The target is NFATC2-interacting protein.

Target sequence: MRKSEPLQSVVDHMATHLGVSPSRILLLFGETELSPTATPRTLKLGVADIIDCVVLASSPEATETSQQLQLRVQGKEKHQTLQVSLSQDSPLKTLMSHYEEAMGLSGQKLSFFFDGTKLSGRELPADLGMESGDLIEVWG

Starting antibody Fv, numbered sequentially along each chain: VH: QVQLVQSGAEVKKPGSSVKVSCKASGGSFGNGAVSWVRQAPGQGLEWMGGILVEIGAANYAQKFQGRVTITADESSAYMELSSLRSEDTAVYYCATKDPSIKGRGLAYWGQGTLVTVSS VL: DIQMTQSPSTLSASVGDRVTITCRASQNIYSNVAWYQQKPGKAPNLLIYKASRLHTGVPSRFSGSGSGTEFTLTISSLQPDDLATYYCQQRFDKPTFGQGTKVEVK

In silico complex, binder last:
Amino acid sequence: MRKSEPLQSVVDHMATHLGVSPSRILLLFGETELSPTATPRTLKLGVADIIDCVVLASSPEATETSQQLQLRVQGKEKHQTLQVSLSQDSPLKTLMSHYEEAMGLSGQKLSFFFDGTKLSGRELPADLGMESGDLIEVWG
Amino acid sequence: QVQLVQSGAEVKKPGSSVKVSCKASGGSFGNGAVSWVRQAPGQGLEWMGGILVEIGAANYAQKFQGRVTITADESSAYMELSSLRSEDTAVYYCATKDPSIKGRGLAYWGQGTLVTVSS
Amino acid sequence: DIQMTQSPSTLSASVGDRVTITCRASQNIYSNVAWYQQKPGKAPNLLIYKASRLHTGVPSRFSGSGSGTEFTLTISSLQPDDLATYYCQQRFDKPTFGQGTKVEVK
């Protein structure tokens, strides 16, 4: 891939290779989601850098209209609690980003736990057996 | 299967403290969460608190806030209860979830530690 | 704190009887209930989690149901080995137990 090409071309290649819609591909560098419009040059990515490719179980738009869960996300203080609607097939990173933005905690290093297990953000609620009313604990 | 082994029975005087240990047989705590539950003679179960072992973050029932301290390392968890009263006479259990199930439940329990508080 | 009210407090039944124990939560807890069996002198044993899911190794005569505020534990055919005290526990917030139901076999 040329350093000046948008990452959308990576998304399109992976979608074709995996036989899924491009809207189901999420690119990550470490814990950071990469924009399909960004380029390796803009992100200062070298040849040795590794980009994680995550296949979403369904399109975010379609997922949000079906099988929604009401999850509770709770920080250390009472006012740091948020109820989040999330599709069973949406990566928990979406919920984490939403919580961070809603609570004004973007840029802080937060850890999210479900049932005592730390969440990476790549998990799907369906794979963890989450149901409405389940609690995600946030520590920072 | 995880086996939890607790320290032995203790007899304590009012006003003192007790520290009960809980060790995961065969190594370390699987999911990294340990709960403490007590049961007074002839009474029901009472959750006291728990800890996320990986980060040392503890949470306590309101009734025990200020008197209980829960700590842990890789293979052991500890519960310390201070300012003991006769009402604190109970069997104290540690417990953990089964890492293979998707959900919350205390599947693995220690054998219990009897703490008797008498003058 | 969320209160869990169990009924009955004690229950006496014959081998083969269908036994039902009820637990009521003071607020909506969705399906965040676990059920435990405790035999005399022993630590509790997990039977049911998430209101209705049977833990590994638990006999199929045990089942759980309910959501919201009302939950039941059912033993379809009581066995002598089922002599125990049964507890519900909510895990929606800081856990709390019901007061227990002692099951005696006639």
């Amino acid at each position: 891939m040329r350093k000046s090409e948008p990452l959308q071309s990576v998304v399109d290649h992976m979608a074709t290779h995996l036989g899924v819609s491009p809207s189901r591909i999420l690119l990550l560098f470490g814990e950071t989601e990469l924009s399909p419009t960004a380029t390796p040059r803009t992100l200062k990515l070298g040849v040795a850098d590794i980009i994680d490719c995550v296949v979403l179980a369904s399109s975010p738009e379609a997922t949000e209209t079906s099988q929604q869960l009401q999850l509770r996300v709770q920080g250390k203080e009472k006012h740091q609690t948020l109820q989040v609607s999330l599709s069973q097939d949406s990566p928990l990173k979406t919920l984490m980003s939403h919580y961070e933005e809603a609570m004004g905690l973007s840029g802080q290093k937060l850890s999210f736990f479900f049932d005592g297990t730390k969440l990476s953000g790549r998990e799907l609620p369906a794979d963890l057996g989450m149901e409405s009313g389940d609690l995600i604990e946030v520590w920072g | 299967q995880v086996q939890l082994v607790q320290s032995g029975a203790e007899v304590k005087k009012p006003g003192s403290s007790v520290k009960v240990s809980c060790k995961a047989s065969g190594g370390s705590f699987g999911n990294g969460a340990v709960s403490w539950v007590r049961q007074a003679p002839g009474q029901g179960l009472e959750w006291m608190g728990g800890i996320l072992v990986e980060i040392g973050a503890a949470n306590y029932a309101q009734k025990f806030q200020g008197r209980v301290t829960i700590t842990a390392d890789e293979s052991s968890a500890y519960m310390e209860l201070s300012s003991l009263r006769s009402e604190d006479t109970a069997v104290y259990y540690c417990a953990t979830k089964d890492p293979s199930i998707k959900g919350r439940g205390l599947a693995y329990w220690g054998q219990g530690t009897l703490v008797t508080v008498s003058s | 704190d969320i209160q869990m009210t169990q009924s009955p407090s004690t229950l006496s039944a014959s081998v083969g009887d269908r036994v039902t124990i009820t637990c009521r939560a003071s607020q909506n807890i969705y399906s965040n209930v676990a059920w435990y069996q405790q035999k005399p002198g022993k630590a509790p044993n997990l039977l049911i989690y998430k209101a209705s899911r049977l833990h590994t190794g638990v006999p199929s005569r045990f089942s759980g149901s309910g959501s919201g505020t009302e939950f039941t534990l059912t033993i379809s055919s009581l066995q002598p080995d089922d002599l125990a005290t049964y507890y519900c526990q909510q895990r929606f917030d800081k856990p709390t137990f019901g007061q227990g139901t002692k099951v005696e076999v006639k």

Nothing here is measured: every structure and every effect on binding is a computed prediction.

## Step 1: VH 55 and 104, VL 30

Would VH I55E and R104Y with VL Y30F make a stronger or a weaker candidate?

Result: Weaker, by prediction. In the starting design, our current lead, VH Ile55 rests on the target's Phe113 and Trp139, VH Arg104 pairs with its Asp115, and VL Tyr30 lies against its Ser132 and Gly133. The variant cannot be placed reliably. A charge beside aromatic rings may be costly, but no mutation is tested alone.

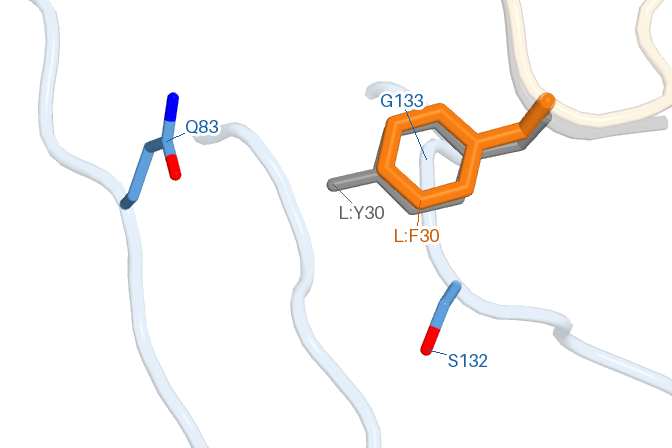
VL Y30F near target Gln83, Ser132 and Gly133, with the old side chain gray, the new orange and the target's residues blue. The close-ups each come from a single predicted structure, whose polar contacts are dashed; a bond that most other predictions lack is treated as absent in the text.

## Step 2: VH 102 and 104

Up, down or flat: where do VH K102I and R104Y send predicted binding?

Result: Down. The current lead's VH Lys102 touches target Leu128 and Gly129, while VH Arg104 forms a salt bridge to target Asp115. Both CDR-H3 charges go, but the variant's position is too uncertain to show why it suffers.

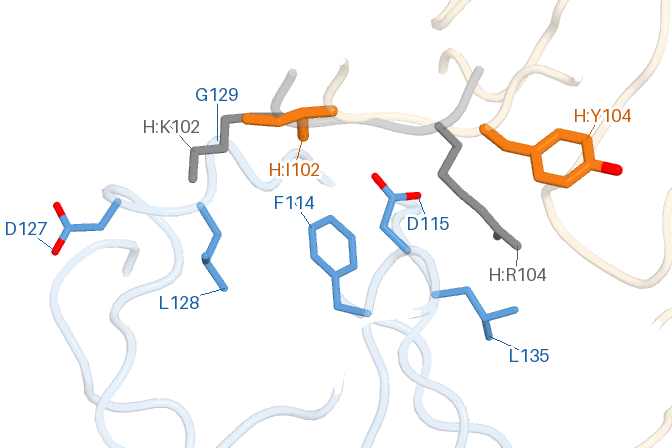
VH K102I and R104Y near target Phe114, Asp115, Leu128 and Gly129.

## Step 3: VL 30, 53 and 92

What is the expected consequence of VL Y30E, R53Q and F92Q?

Result: Greatly reduced binding, with no dependable pose. In the current lead, VL Arg53 pairs with target Glu131, and VL Phe92 leans on target Arg72 and Gly133. Removing two rings and a positive charge, while adding an acid near target Glu131 and Asp134, plausibly spoils both packing and charge balance.

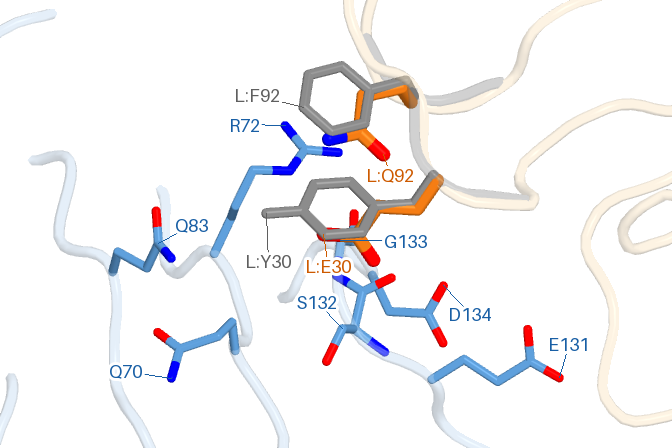
VL Y30E and F92Q, overlaid on the earlier pose, near target Arg72, Ser132 and Gly133.

## Step 4: VH 55 and 57, VL 92

Would VH I55W and A57L with VL F92Y strengthen or weaken the candidate?

Result: Neither; predicted binding is about equivalent, so the current lead stays. VH Trp55 keeps target Phe113 but trades Trp139 for Lys118. VH Leu57 adds target Phe113 to alanine's Trp139 contact, while VH Leu52 loses Trp139. VL Tyr92 keeps phenylalanine's contacts, including a backbone hydrogen bond to target Arg72. The extra bulk seems merely to redistribute packing.

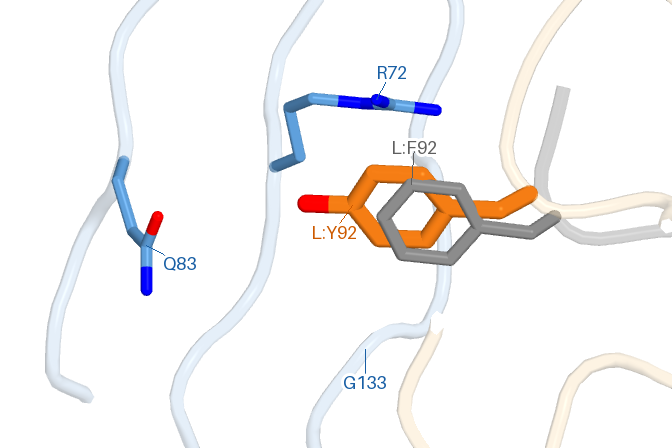
VL F92Y near target Arg72, Gln83 and Gly133.

## Step 5: VH 102 and VL 53

Does modelled binding go up, down or stay flat with VH K102Y and VL R53Y?

Result: Down. Tyrosine cannot reproduce VL Arg53's salt bridge to target Glu131, and its ring may fit poorly where VH Lys102 meets target Leu128. Without a trustworthy pose, both explanations remain guesses.

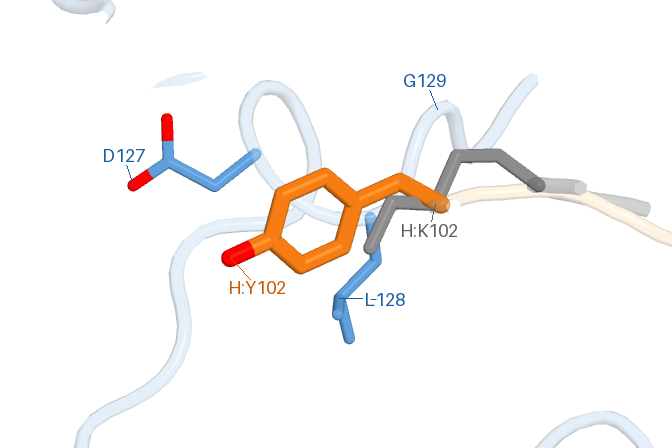
VH K102Y near target Asp127, Leu128 and Gly129.

## Step 6: VH 54 and VL 50

How would you sum up the predicted effect of VH E54A and VL K50I?

Result: Sharply reduced binding, and no reliable placement. VH Glu54 only grazes target Phe113 and Lys118, whereas VL Lys50 touches target Glu131 and pairs with Asp134. Losing a positive charge between two acids is the likelier cause, though it is not isolated.

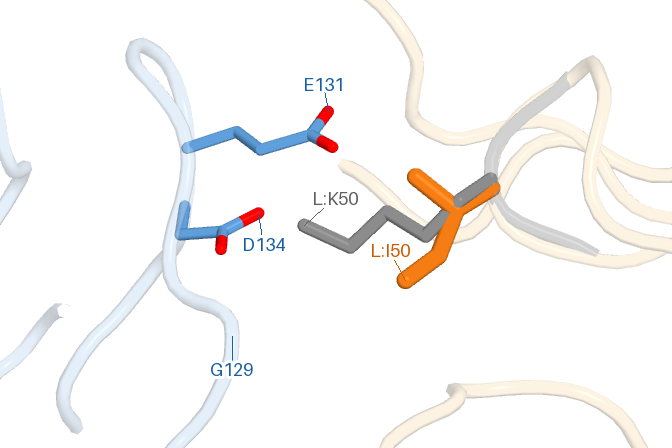
VL K50I, overlaid on the earlier pose, near target Gly129, Glu131 and Asp134.

## Step 7: VH 52

Is the VH L52I variant a stronger or a weaker candidate?

Result: Neither; it is predicted to be about equal and is not kept. Like leucine, isoleucine packs against target Phe113 and Trp139, but it gives up Gly116. Elsewhere, VL Arg91 gains a salt bridge to target Asp115. Either hydrophobic isomer appears to suit these rings.

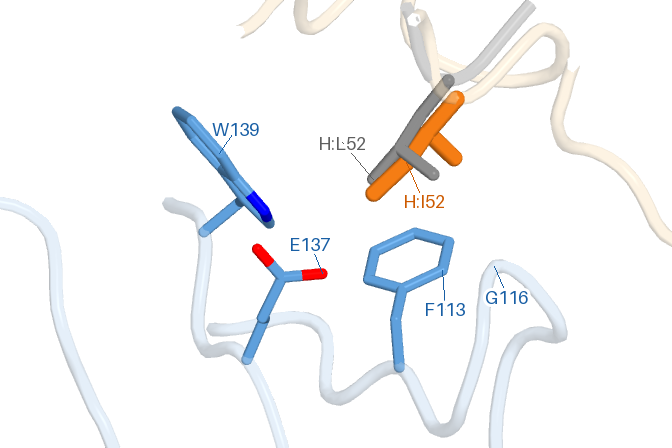
VH L52I near target Phe113, Gly116 and Trp139.

## Step 8: VH 33 and 54

Up, down or flat: what do VH A33T and E54L do to computed binding?

Result: Flat, so the current lead stands. VH Thr33, like alanine, only brushes target Gly116. VH Leu54 turns glutamate's glancing contact with target Phe113 and Lys118 into real packing, yet the pair brings no clear benefit.

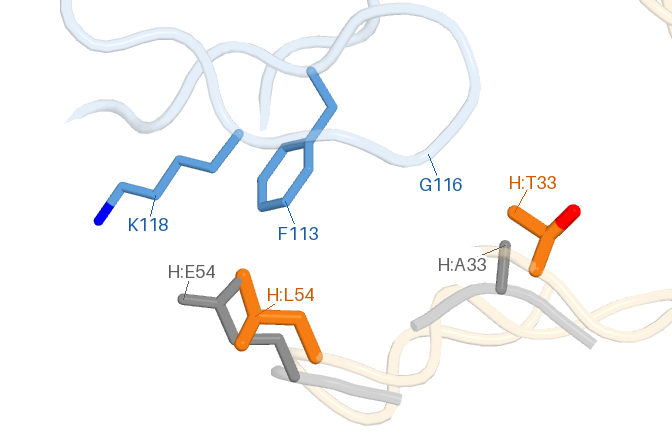
VH E54L and A33T near target Phe113, Gly116 and Lys118.

## Step 9: VL 30 and 93

What should we expect from VL Y30H and D93S?

Result: Reduced predicted binding, with an uncertain pose. Histidine offers a smaller, more polar ring than VL Tyr30 and may cover target Ser132 and Gly133 less well. VL Asp93 only skims target Arg72, but its loss could also contribute.

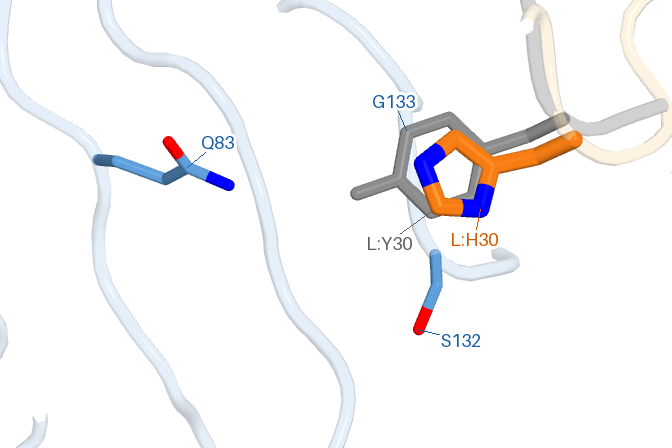
VL Y30H near target Gln83, Ser132 and Gly133.

## Step 10: VL 30, 53 and 93

Would VL Y30K, R53K and D93N yield a stronger or a weaker candidate?

Result: Far weaker, the prediction says, and no convincing pose emerges. VL Lys53 keeps the charge facing target Glu131, with less reach, and VL Asn93 neutralises a marginal contact with target Arg72. VL Lys30 is the most drastic change, replacing a flat ring with a flexible chain.

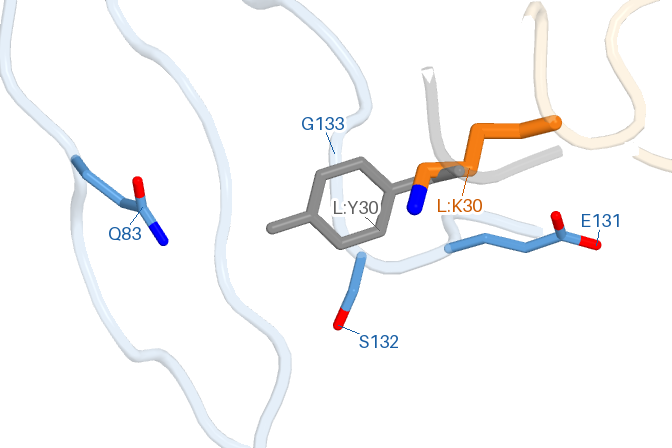
VL Y30K near target Gln83, Glu131, Ser132 and Gly133.

## Step 11: VL 30 and 32

Do VL Y30R and N32Q move predicted binding up, down or not at all?

Result: Steeply down. VL Asn32 sits lightly against target Gly133 and Asp134, where a longer glutamine might crowd the loop, and VL Tyr30's ring is gone again. The variant cannot be positioned with confidence, so the blame cannot be divided.

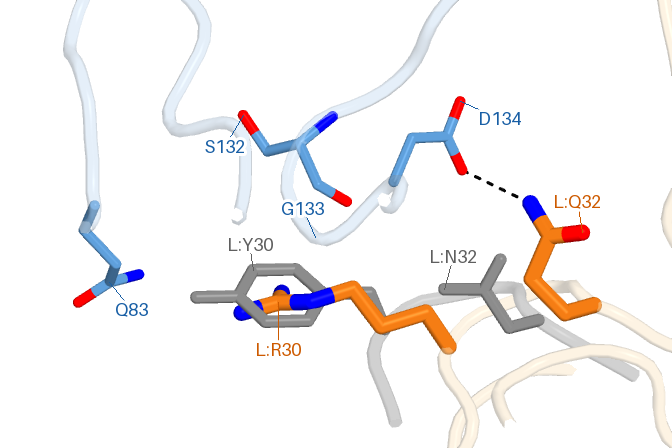
VL Y30R and N32Q near target Ser132, Gly133 and Asp134.

## Step 12: VH 33

What is the modelled consequence of VH A33I?

Result: Enhanced binding; this becomes the current lead. Alanine hardly reaches target Gly116, but isoleucine packs against both Asp115 and Gly116, although VH Leu52 loses target Trp139. The larger side chain probably fills space that alanine and threonine leave open.

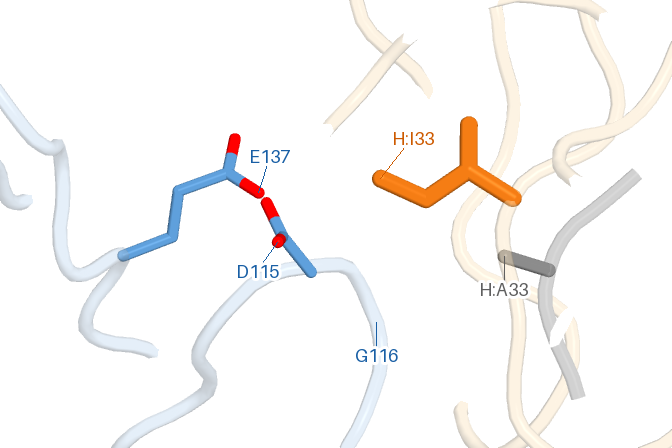
VH A33I near target Asp115, Gly116 and Glu137.

## Step 13: VH 52 and 57

Would adding VH L52I and A57G give a stronger or a weaker candidate?

Result: Stronger, by prediction, and both carry forward. VH Ile52 keeps target Phe113 and Gly116 and recovers Trp139, from which VH Gly57 largely withdraws. Since L52I alone was neutral earlier, the gain may depend on room made by glycine or on the new VH Ile33.

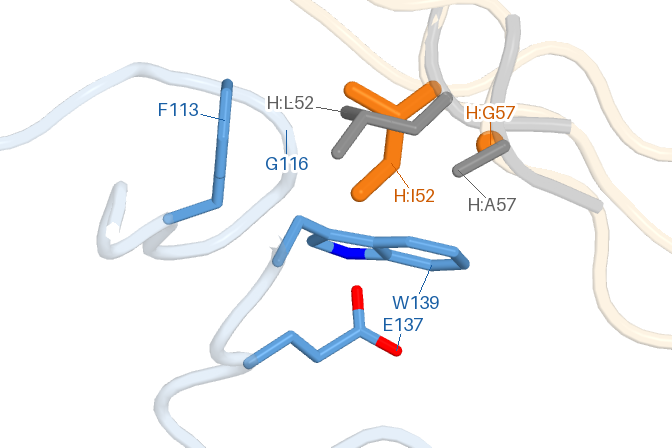
VH L52I and A57G near target Phe113, Gly116 and Trp139.

## Step 14: VH 52 and VL 93

Up, down or flat: how is binding expected to respond to VH I52R and VL D93E?

Result: Far down, with no credible pose. Arginine brings a long, charged side chain where VH Ile52 nestles against target Phe113 and Trp139. That seems more disruptive than lengthening VL Asp93 at the fringe of target Arg72.

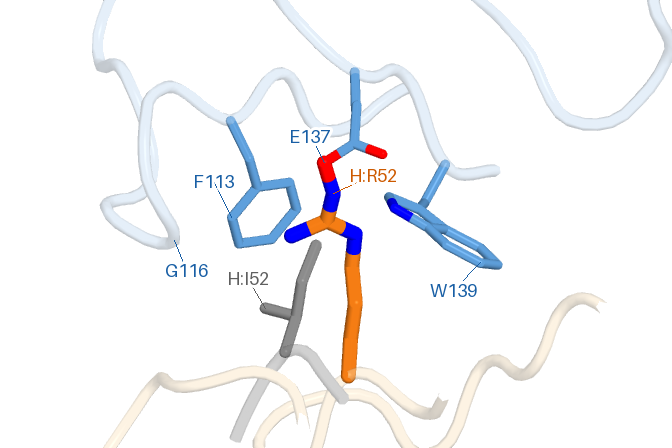
VH I52R near target Phe113, Gly116 and Trp139.

## Step 15: VH 97, 102 and 104

How would you summarise the predicted effect of VH K97R, K102L and R104T?

Result: Enhanced binding; all three join the current lead. VH Lys97 by now scarcely touches target Asp115. Arginine packs against it, forms a salt bridge, and hydrogen-bonds to its backbone and to target Thr117. VH Thr104 gives up the old Asp115 salt bridge, while VH Gly103 gains a backbone hydrogen bond to that residue.

VH Leu102 keeps target Leu128 and exchanges lysine's Gly129 contact and Asp127 backbone bond for hydrophobic packing on Phe114. VL Lys50 loses a salt bridge to target Glu131, and VL Phe92 loses target Gly133. A better grip on Asp115 plausibly outweighs these losses, though no mutation earns sole credit.

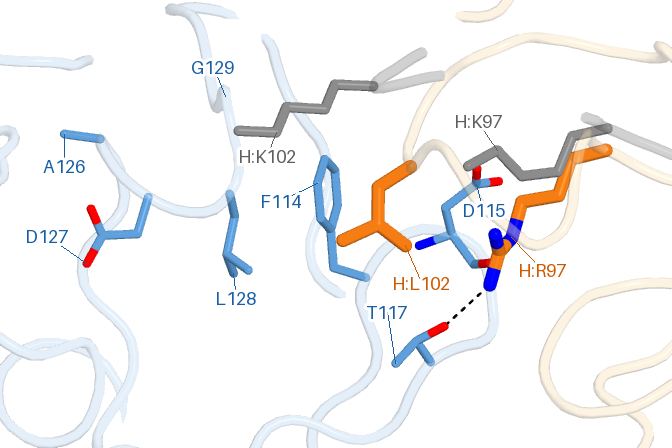
VH K102L and K97R near target Phe114, Asp115, Thr117 and Leu128.

## Step 16: VH 97 and VL 50

Would VH R97Q and VL K50L leave a stronger or a weaker candidate?

Result: Much weaker, as predicted, and its pose is unreliable. Neutral replacements cannot form VH Arg97's salt bridge to target Asp115 or VL Lys50's to target Asp134, which likely leaves both acids without their partners.

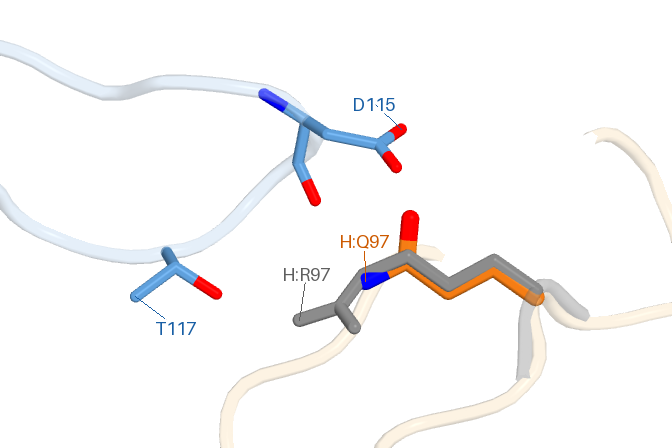
VH R97Q, overlaid on the earlier pose, near target Asp115 and Thr117.

## What the target wants

The best design carries VH A33I, L52I, A57G, K97R, K102L and R104T, with VL unchanged. It has a confidently modelled interface and is predicted to bind far better than the start.

Final sequence: VH: QVQLVQSGAEVKKPGSSVKVSCKASGGSFGNGIVSWVRQAPGQGLEWMGGIIVEIGGANYAQKFQGRVTITADESSAYMELSSLRSEDTAVYYCATRDPSILGTGLAYWGQGTLVTVSS VL: DIQMTQSPSTLSASVGDRVTITCRASQNIYSNVAWYQQKPGKAPNLLIYKASRLHTGVPSRFSGSGSGTEFTLTISSLQPDDLATYYCQQRFDKPTFGQGTKVEVK

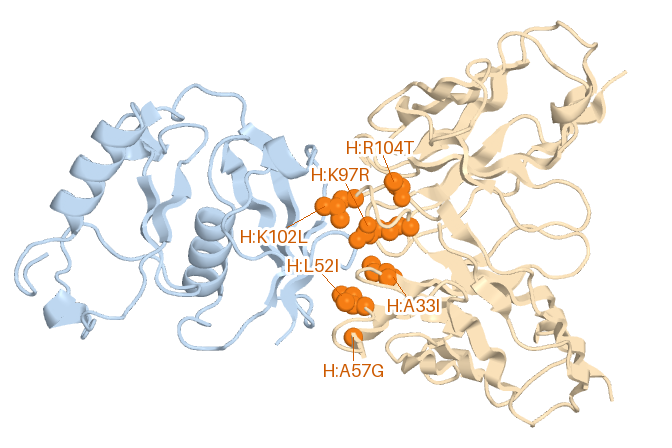
The final complex, with the target pale blue, the binder pale orange and the side chains changed from the start as orange spheres.

The predictions favor a close hold on the target loop from Phe114 to Thr117: arginine at VH 97 for Asp115, isoleucine at VH 33 against Asp115 and Gly116, and backbone hydrogen bonds from VH Gly32 and Gly103. Target Phe113 and Trp139 suit hydrophobic side chains at VH 52 and 55, with glycine at VH 57 alongside. Target Phe114 and Leu128 accept leucine at VH 102, although variants with isoleucine or tyrosine there fare worse.

On VL, the predictions favor keeping Lys50 and Arg53 opposite target Asp134 and Glu131, Tyr30 against target Ser132 and Gly133, and an aromatic ring at position 92 beside target Arg72. They argue against putting charges on the Phe113 and Trp139 patch, neutralising VH 97 or VL 50, or replacing VL Tyr30. Each of these warnings comes from combined mutations, so it remains an inference.